Changing a minibinder against a DUF5655 domain-containing protein

The target is a DUF5655 domain-containing protein from Eubacteriales.

Target sequence: MDVLRFFDRRPRELELYQAFAAKVLAARPDTHIRVLKSQITLENRHGFAFVSLPRRKVGEPSVVVSIGLPYRISSPRIWMAVEPYPNRWTHHLLLSDETQLDAELMGWITEAAAFAAAK

Starting binder sequence: SEALRQEAERHWAAVQDGWASRRELRGLMARYREVRRRQRAGQGDPGEALAVLSDEDLDDFAELIEDSLAQ

Predicted structure:
Amino acid sequence: MDVLRFFDRRPRELELYQAFAAKVLAARPDTHIRVLKSQITLENRHGFAFVSLPRRKVGEPSVVVSIGLPYRISSPRIWMAVEPYPNRWTHHLLLSDETQLDAELMGWITEAAAFAAAK
Amino acid sequence: SEALRQEAERHWAAVQDGWASRRELRGLMARYREVRRRQRAGQGDPGEALAVLSDEDLDDFAELIEDSLAQ
Repeated sequence: MDVLRFFDRRPRELELYQAFAAKVLAARPDTHIRVLKSQITLENRHGFAFVSLPRRKVGEPSVVVSIGLPYRISSPRIWMAVEPYPNRWTHHLLLSDETQLDAELMGWITEAAAFAAAK
Repeated sequence: SEALRQEAERHWAAVQDGWASRRELRGLMARYREVRRRQRAGQGDPGEALAVLSDEDLDDFAELIEDSLAQ
């Protein structure tokens, strides 16, 4: 219900989110999901991945996946990276197709989950 | 300005990732309330990074802060 409201009138974005969340939950069944107005948080002891809608126009239906790591990912897939505190990097990626839920992305999710669990 | 926009992005990330302390969250909420108070008074808020956010983004940010404080 809350997820459906979050993606109201955005059926493709909902499909992308559901595919992402299913992969995360399959790998990490202890994941808790909280739906806020501006983002969906995937968490263990702390939030490790976040899903939101692009705040600016993009060329095709997409969701933003955000992940927190203690280092900066060096990949062209990273749309934007921000370091609010030393060794705390937030990375934003656009997800526009299910094939982008690959081993590289899931590896970063695994690292982010481990990082959040050790906080 | 670009510097203020980058500062606002750092604040957003800090709240989003759950890194902001409760003191920092309360400080950001107070800054949000001041931006809104000045808006209602027809005043600008030069030098305030949060004031560069759109009204919709600013309200979304305030809700994100409130969610973080509720935990």

Every structure and effect on binding here is a model's prediction, presumably a reasonable guess, but not a measurement.

The first design changes the starting binder with D60Y and Q71I, and by the model it is less likely to bind. D60, in the binder's third helix, forms a salt bridge with the target's K37 and rests against S38. Tyrosine still reaches S38 and adds the target's R55, but has no charge to pair with K37. The terminal I71 settles against the target's R34, while the binder's E24 loses its close fit with the target's Y85. The new contacts may not repay the lost salt bridge. The starting binder remains the running best.

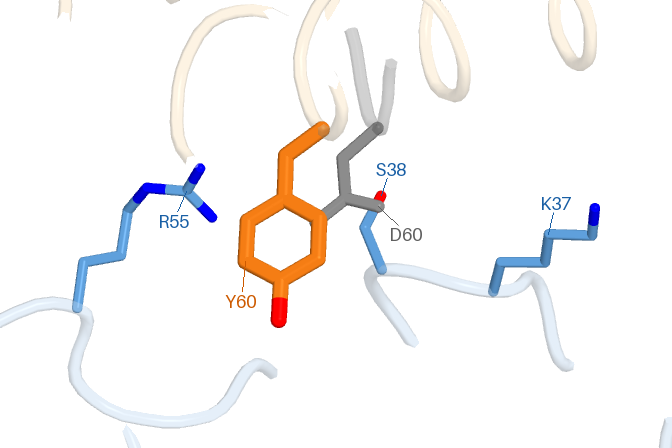
D60Y is shown with the target's K37, S38 and R55; in the close-ups, the old side chain is gray, the new one orange and target residues blue. In every panel, a dashed line is a polar contact in that particular model; some don't hold up in repeat predictions, and the text doesn't count them.

With E24P and E63V, the binder is much less likely to bind, by the model, which finds no reliable placement for it. E24, in the second helix, had hydrogen-bonded to the target's Y85, and E63, in the third, had lain against the target's K37. Proline cannot make that hydrogen bond and may disturb the helix, while valine removes a negative charge beside a lysine. Either could be responsible, and neither is kept.

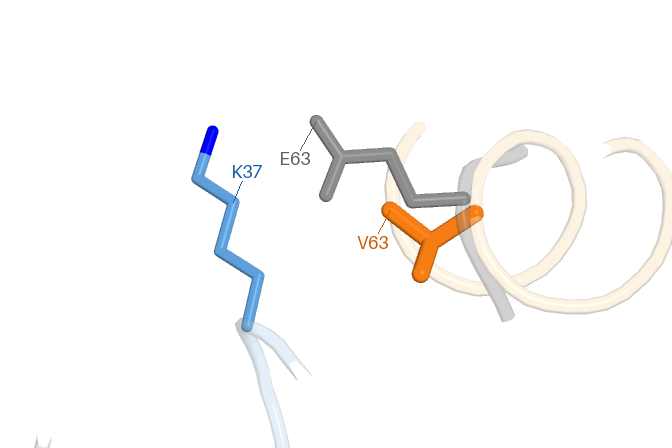
E63V, laid onto the earlier design's pose, is shown with the target's K37.

Next come R10T and R26E, which the model makes more likely to bind. In the first helix, R10 lies against the target's V82 and P84, whereas the smaller threonine touches only P84. Position 26 has no lasting contact with the target in either form. Elsewhere, the binder's E9 gains the target's M80, W12 gains R55 and W19 gains G68, although D57 loses its salt bridge to R55. Both changes make the binder more negative, which may suit a site rich in arginine and lysine. Their effects cannot be separated, and both enter the running best.

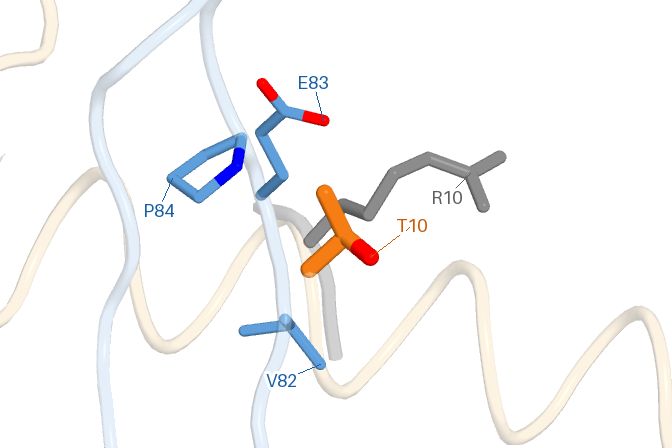
R10T is shown with the target's V82, E83 and P84.

The pair Q16R and Q71M leaves the binder less likely to bind, by the model. Q16, in the first helix, hydrogen-bonds to the target's Q39 and leans on F50. Arginine touches both but makes no hydrogen bond to Q39, and M71 gives up a faint contact with the target's R34. The binder's E9 and W12 also let go of the target's R55. Despite some new contacts, losing the glutamine's polar pairing is a plausible cost, and the pair is dropped.

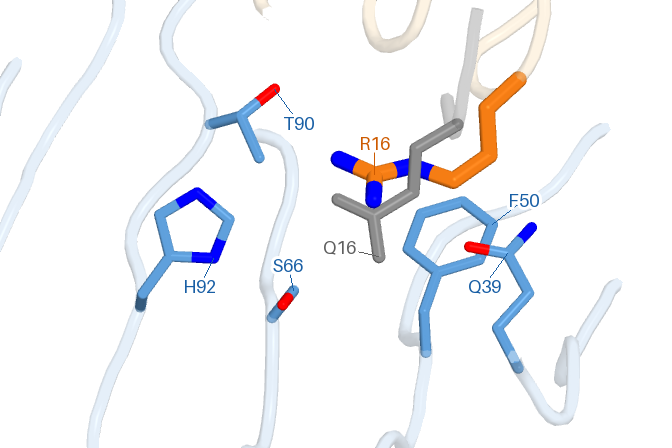
Q16R is shown with the target's Q39, F50, S66, T90 and H92.

G27E alone is about as likely to bind as the running best, by the model. Neither residue at this second-helix position holds any contact with the target, and the result suggests that extra negative charge does not help just anywhere. G27 stays.

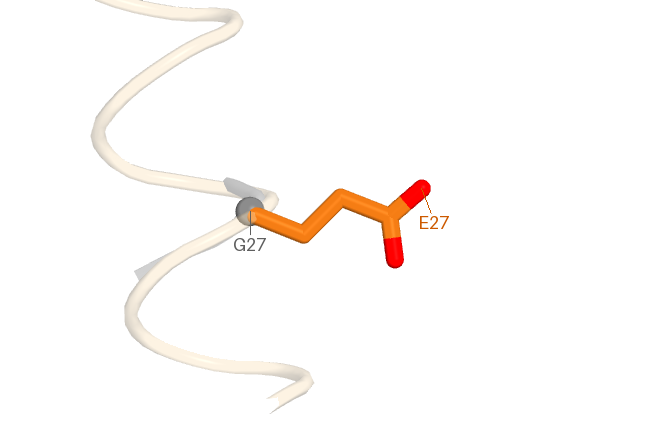
G27E is shown, with no target residue near enough to be drawn.

A design carrying A13R and A14G comes out of the model less likely to bind. In the first helix, A13 sits against the target's T90, and A14 against P84 and Y85. R13 reaches both P84 and T90, but G14, lacking a methyl group, only grazes Y85. The binder moves on the target, and its E9 and W12 lose the target's R55. Arginine may be too large here, and glycine may loosen the helix as well as the contact. Both alanines stay.

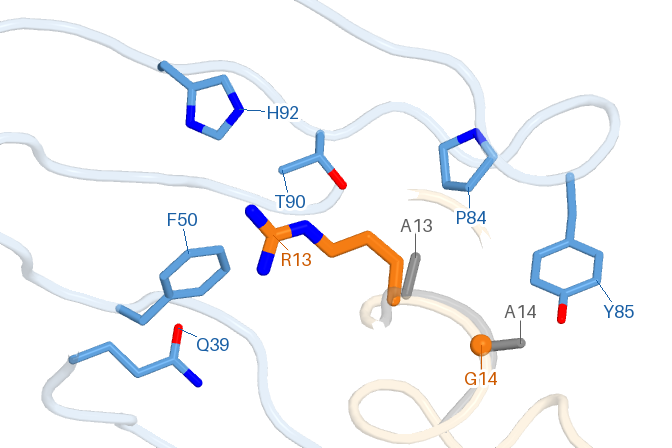
A13R and A14G are shown with the target's Q39, F50, P84, Y85, T90 and H92, the old binder laid onto the new pose.

The model rates the combination of E9L and I65V less likely to bind. Leucine keeps the contact that E9 has with the target's M80, but cannot keep its salt bridge to R55. The binder's D57 forms a bridge to that arginine instead, so the lost charge pair is at most a partial explanation. Position 65 does not engage the target, though a smaller residue could affect the binder's own packing. Neither change is carried forward.

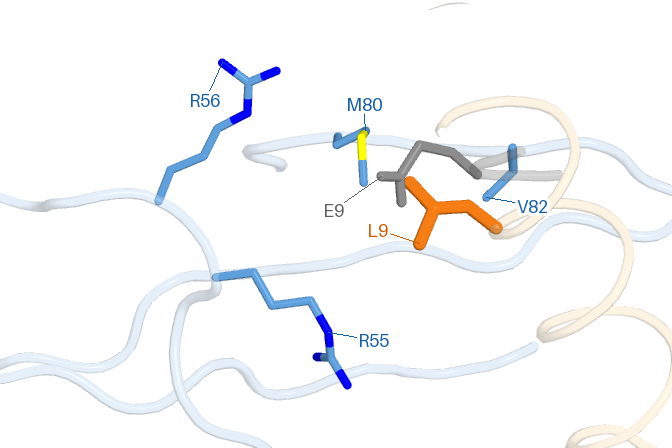
E9L is shown with the target's R55, R56, M80 and V82.

D57A together with D60Y is far less likely to bind, by the model. In the running best, these third-helix aspartates touch the target's R55 and S38, respectively. A57 loses its contact, and Y60 merely brushes R55. The binder repositions, and its W19 loses the target's G68 and W89. Removing this much negative charge beside basic target residues is a likely cause. D60Y has now appeared in two losing designs, though never alone, and both aspartates remain.

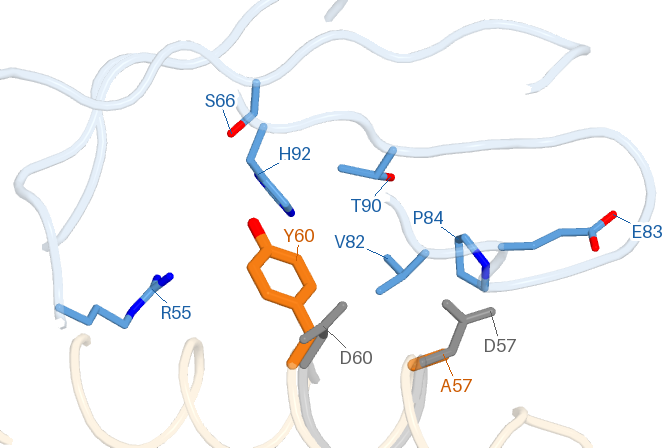
D60Y and D57A are shown with the target's R55, S66, V82, E83, P84, T90 and H92, the old binder laid onto the new pose.

Changing Q16L and L64R makes the binder less likely to bind in the model. L16 touches the target's Q39 and F50 but cannot hydrogen-bond through its side chain. L64, in the third helix, had also rested on Q39. Its replacement forms a salt bridge with the target's E43, but brings a positive charge close to the target's R34. The binder sits differently, and its D17 loses the target's T90. The new bridge seems too little compensation, and the running best is unchanged.

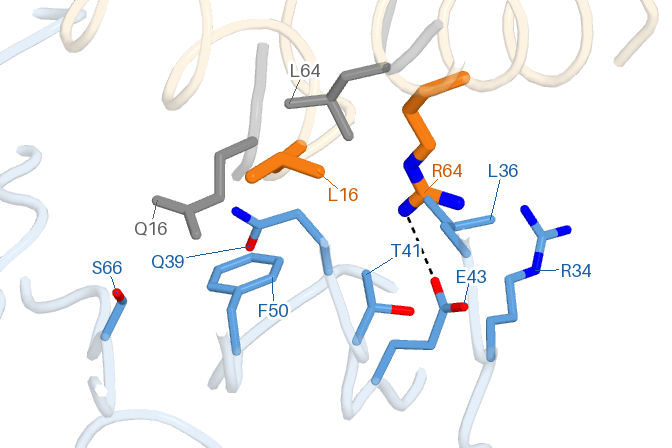
Q16L and L64R are shown with the target's R34, L36, Q39, T41, E43, F50 and S66.

By the model, a binder with Q16V and S21Q is much less likely to bind. Valine also keeps touching the target's Q39 and F50 without the hydrogen bonding, and its branched side chain is poorly suited to a helix. In the following loop, Q21 loses the slight contact that serine had with the target's Y85. The contacts alone do not explain so large a drop. Both changes are set aside.

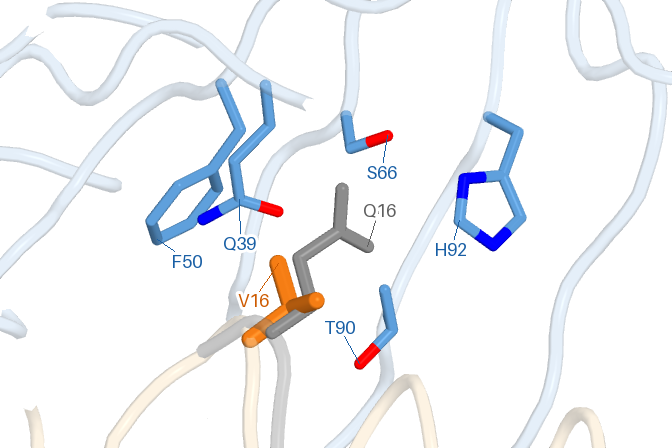
Q16V is shown with the target's Q39, F50, S66, T90 and H92.

The single change E63F is less likely to bind, according to the model. Phenylalanine lies against the target's K37 as glutamate did, but offers no complementary charge. Farther off, the binder's A20 gains a backbone hydrogen bond to the target's Y85, while W19 loses G68, P84 and W89. Touching K37 is apparently not enough, and a polar, acidic side chain probably suits it better. E63 is retained.

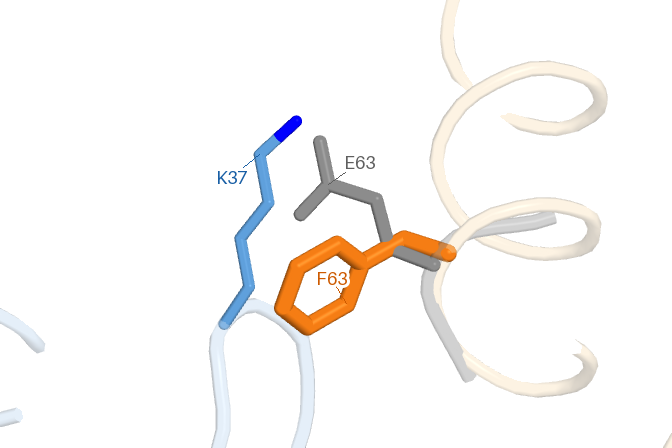
E63F is shown with the target's K37.

D17S, also made alone, is more likely to bind, by the model. At the end of the first helix, serine keeps the aspartate's hydrogen bond to the target's T90 and its contact with F50, though it fits less snugly against T90. The binder's T10 and A13 now reach the target's V82, and W19 reaches T90. A neutral group may be easier than a carboxylate to bury beside an aromatic ring. This design becomes the running best.

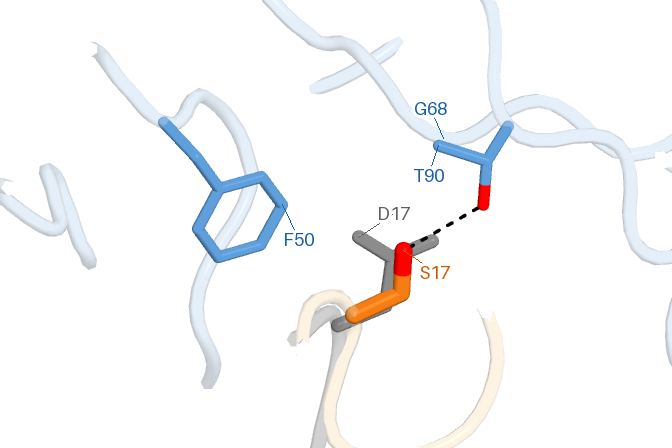
D17S is shown with the target's F50, G68 and T90.

Introducing A13W and Q71D gives a design the model finds far less likely to bind. A13 fits among the target's V82, P84 and T90. Tryptophan keeps T90 but leaves the other two for F50, S66 and H92, and the binder's E9 loses the target's R55 and M80. D71 gives up only a marginal contact with the target's R34. Bulk at position 13 is the likelier culprit, though it is not tested alone. Neither change is adopted.

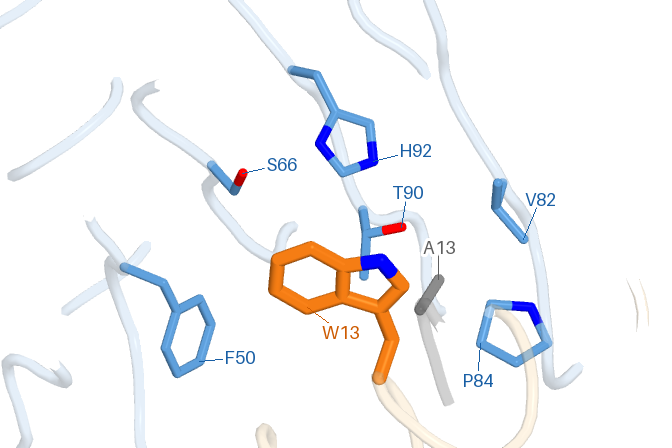
A13W is shown with the target's F50, S66, V82, P84, T90 and H92.

On its own, A13P is much less likely to bind, by the model. Proline still meets the target's V82 and T90 but loses P84, and salt bridges to the target's R55 pass from the binder's E9 to D57 and D60. Proline has no backbone NH for a helical hydrogen bond, so it probably strains the first helix where it meets the target. Alanine stays.

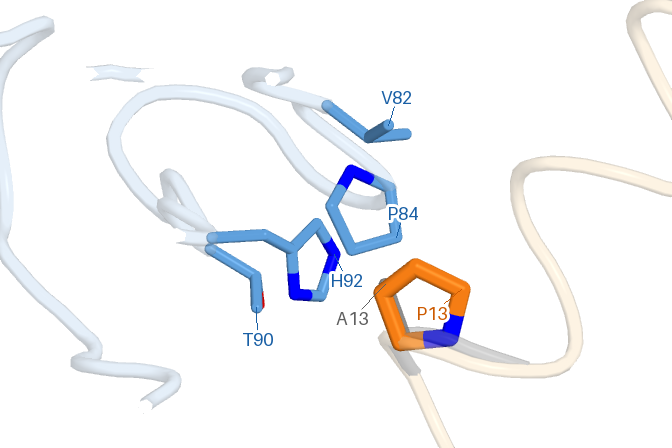
A13P is shown with the target's V82, P84, T90 and H92.

At the neighboring position, the model finds A14V less likely to bind. Valine touches the target's P84 and Y85 just as alanine does, but the binder's T10 and A13 lose the target's V82, and S17 loses F50. The larger, branched side chain may hold the helix slightly off the surface, and it is not kept.

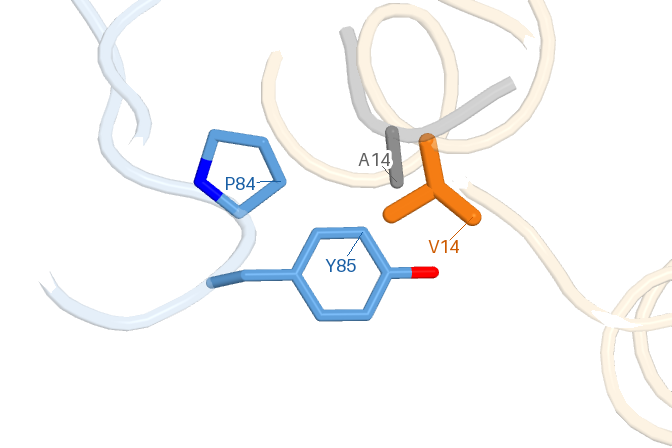
A14V is shown with the target's P84 and Y85.

A14S leaves the binder about equally likely to bind, by the model. Serine preserves the contacts with the target's P84 and Y85. Taken with valine, this suggests that small size matters more here than hydrophobicity. The running best keeps alanine.

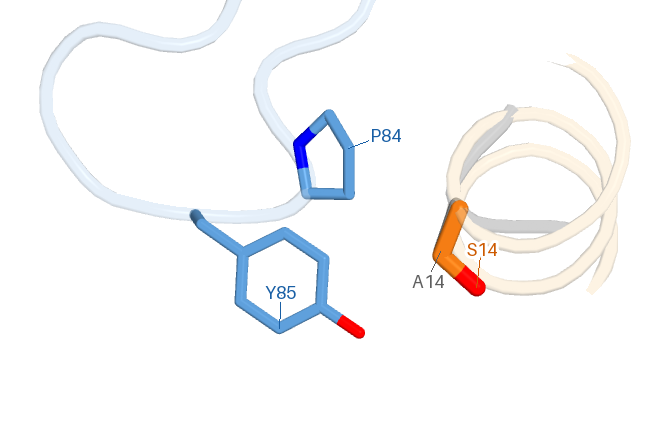
A14S is shown with the target's P84 and Y85.

With S17Q and S68A, the model judges the binder more likely to bind. Glutamine keeps the hydrogen bond to the target's T90 and the contact with F50, and fits more closely against T90 than serine does. Position 68 stays clear of the target, although alanine may steady the third helix. The binder's W19 gains the target's F115, and D57 and D60 engage R55 as E9 releases it. Like serine, glutamine offers a hydrogen bond without a charge, but the credit cannot be divided between the changes. Both join the running best.

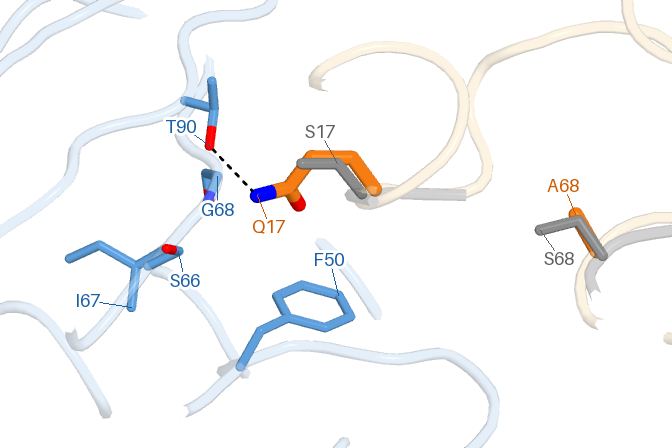
S17Q and S68A are shown with the target's F50, S66, I67, G68 and T90.

The changes Q16W and A20K make the binder far less likely to bind, by the model. W16 spreads over the target's T41, G47, F48, A49 and F50, with a backbone hydrogen bond to G47, but abandons Q39. K20 loses a light contact with the target's Y85. The binder is displaced, so that A13 loses the target's V82 and A14 loses Y85. A broad new contact seems to come at the expense of the existing fit, and both changes are discarded.

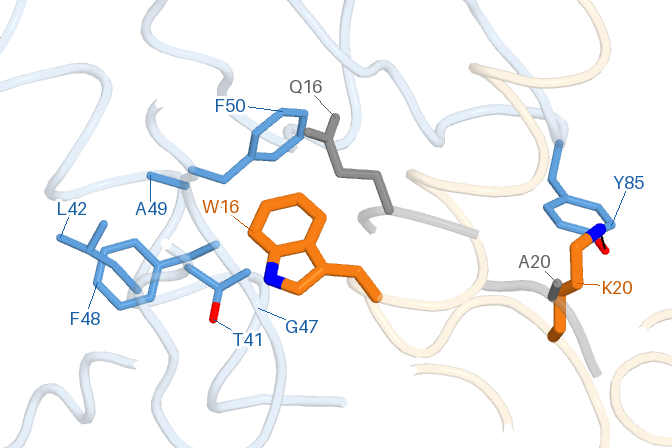
Q16W and A20K are shown with the target's T41, L42, G47, F48, A49, F50 and Y85.

The best design overall differs from the start by R10T, R26E, D17Q and S68A. By the model it is far more likely to bind than the starting binder, and its interface is predicted with confidence.

Final binder sequence: SEALRQEAETHWAAVQQGWASRRELEGLMARYREVRRRQRAGQGDPGEALAVLSDEDLDDFAELIEDALAQ

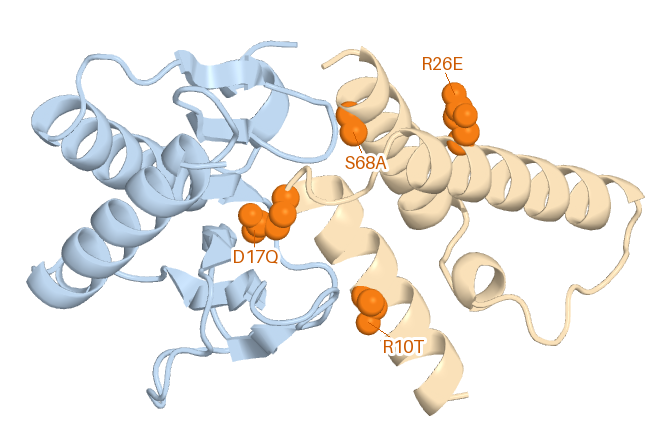
The whole final complex is shown with the target pale blue, the binder pale orange and the side chains that differ from the start as orange spheres.

For this target, the predictions favor a first helix that lies close to V82, P84, Y85 and T90, with alanine at binder position 13 and alanine or serine at 14. They favor glutamine at 16, hydrogen-bonding to the target's Q39, and a neutral polar residue at 17, such as glutamine or serine, that bonds to T90 beside F50. The binder's W19, never itself changed, nestles among the target's G68, P84, Y85, R88, W89, T90 and F115, while E24 hydrogen-bonds to Y85.

Along the third helix, the predictions favor acidic residues facing the target's basic ones: D57 and D60 toward R55, D60 and E63 toward K37, and D67 toward R34, with the binder's L64 resting on the target's Q39. They weigh against proline in the contacting helices, bulk at 13 or 14, loss of the Q39 hydrogen bond, and hydrophobic replacements for the third helix's acids. Several of these lessons rest on paired changes, and the firmest evidence comes from the single changes at 13, 14, 17 and 63.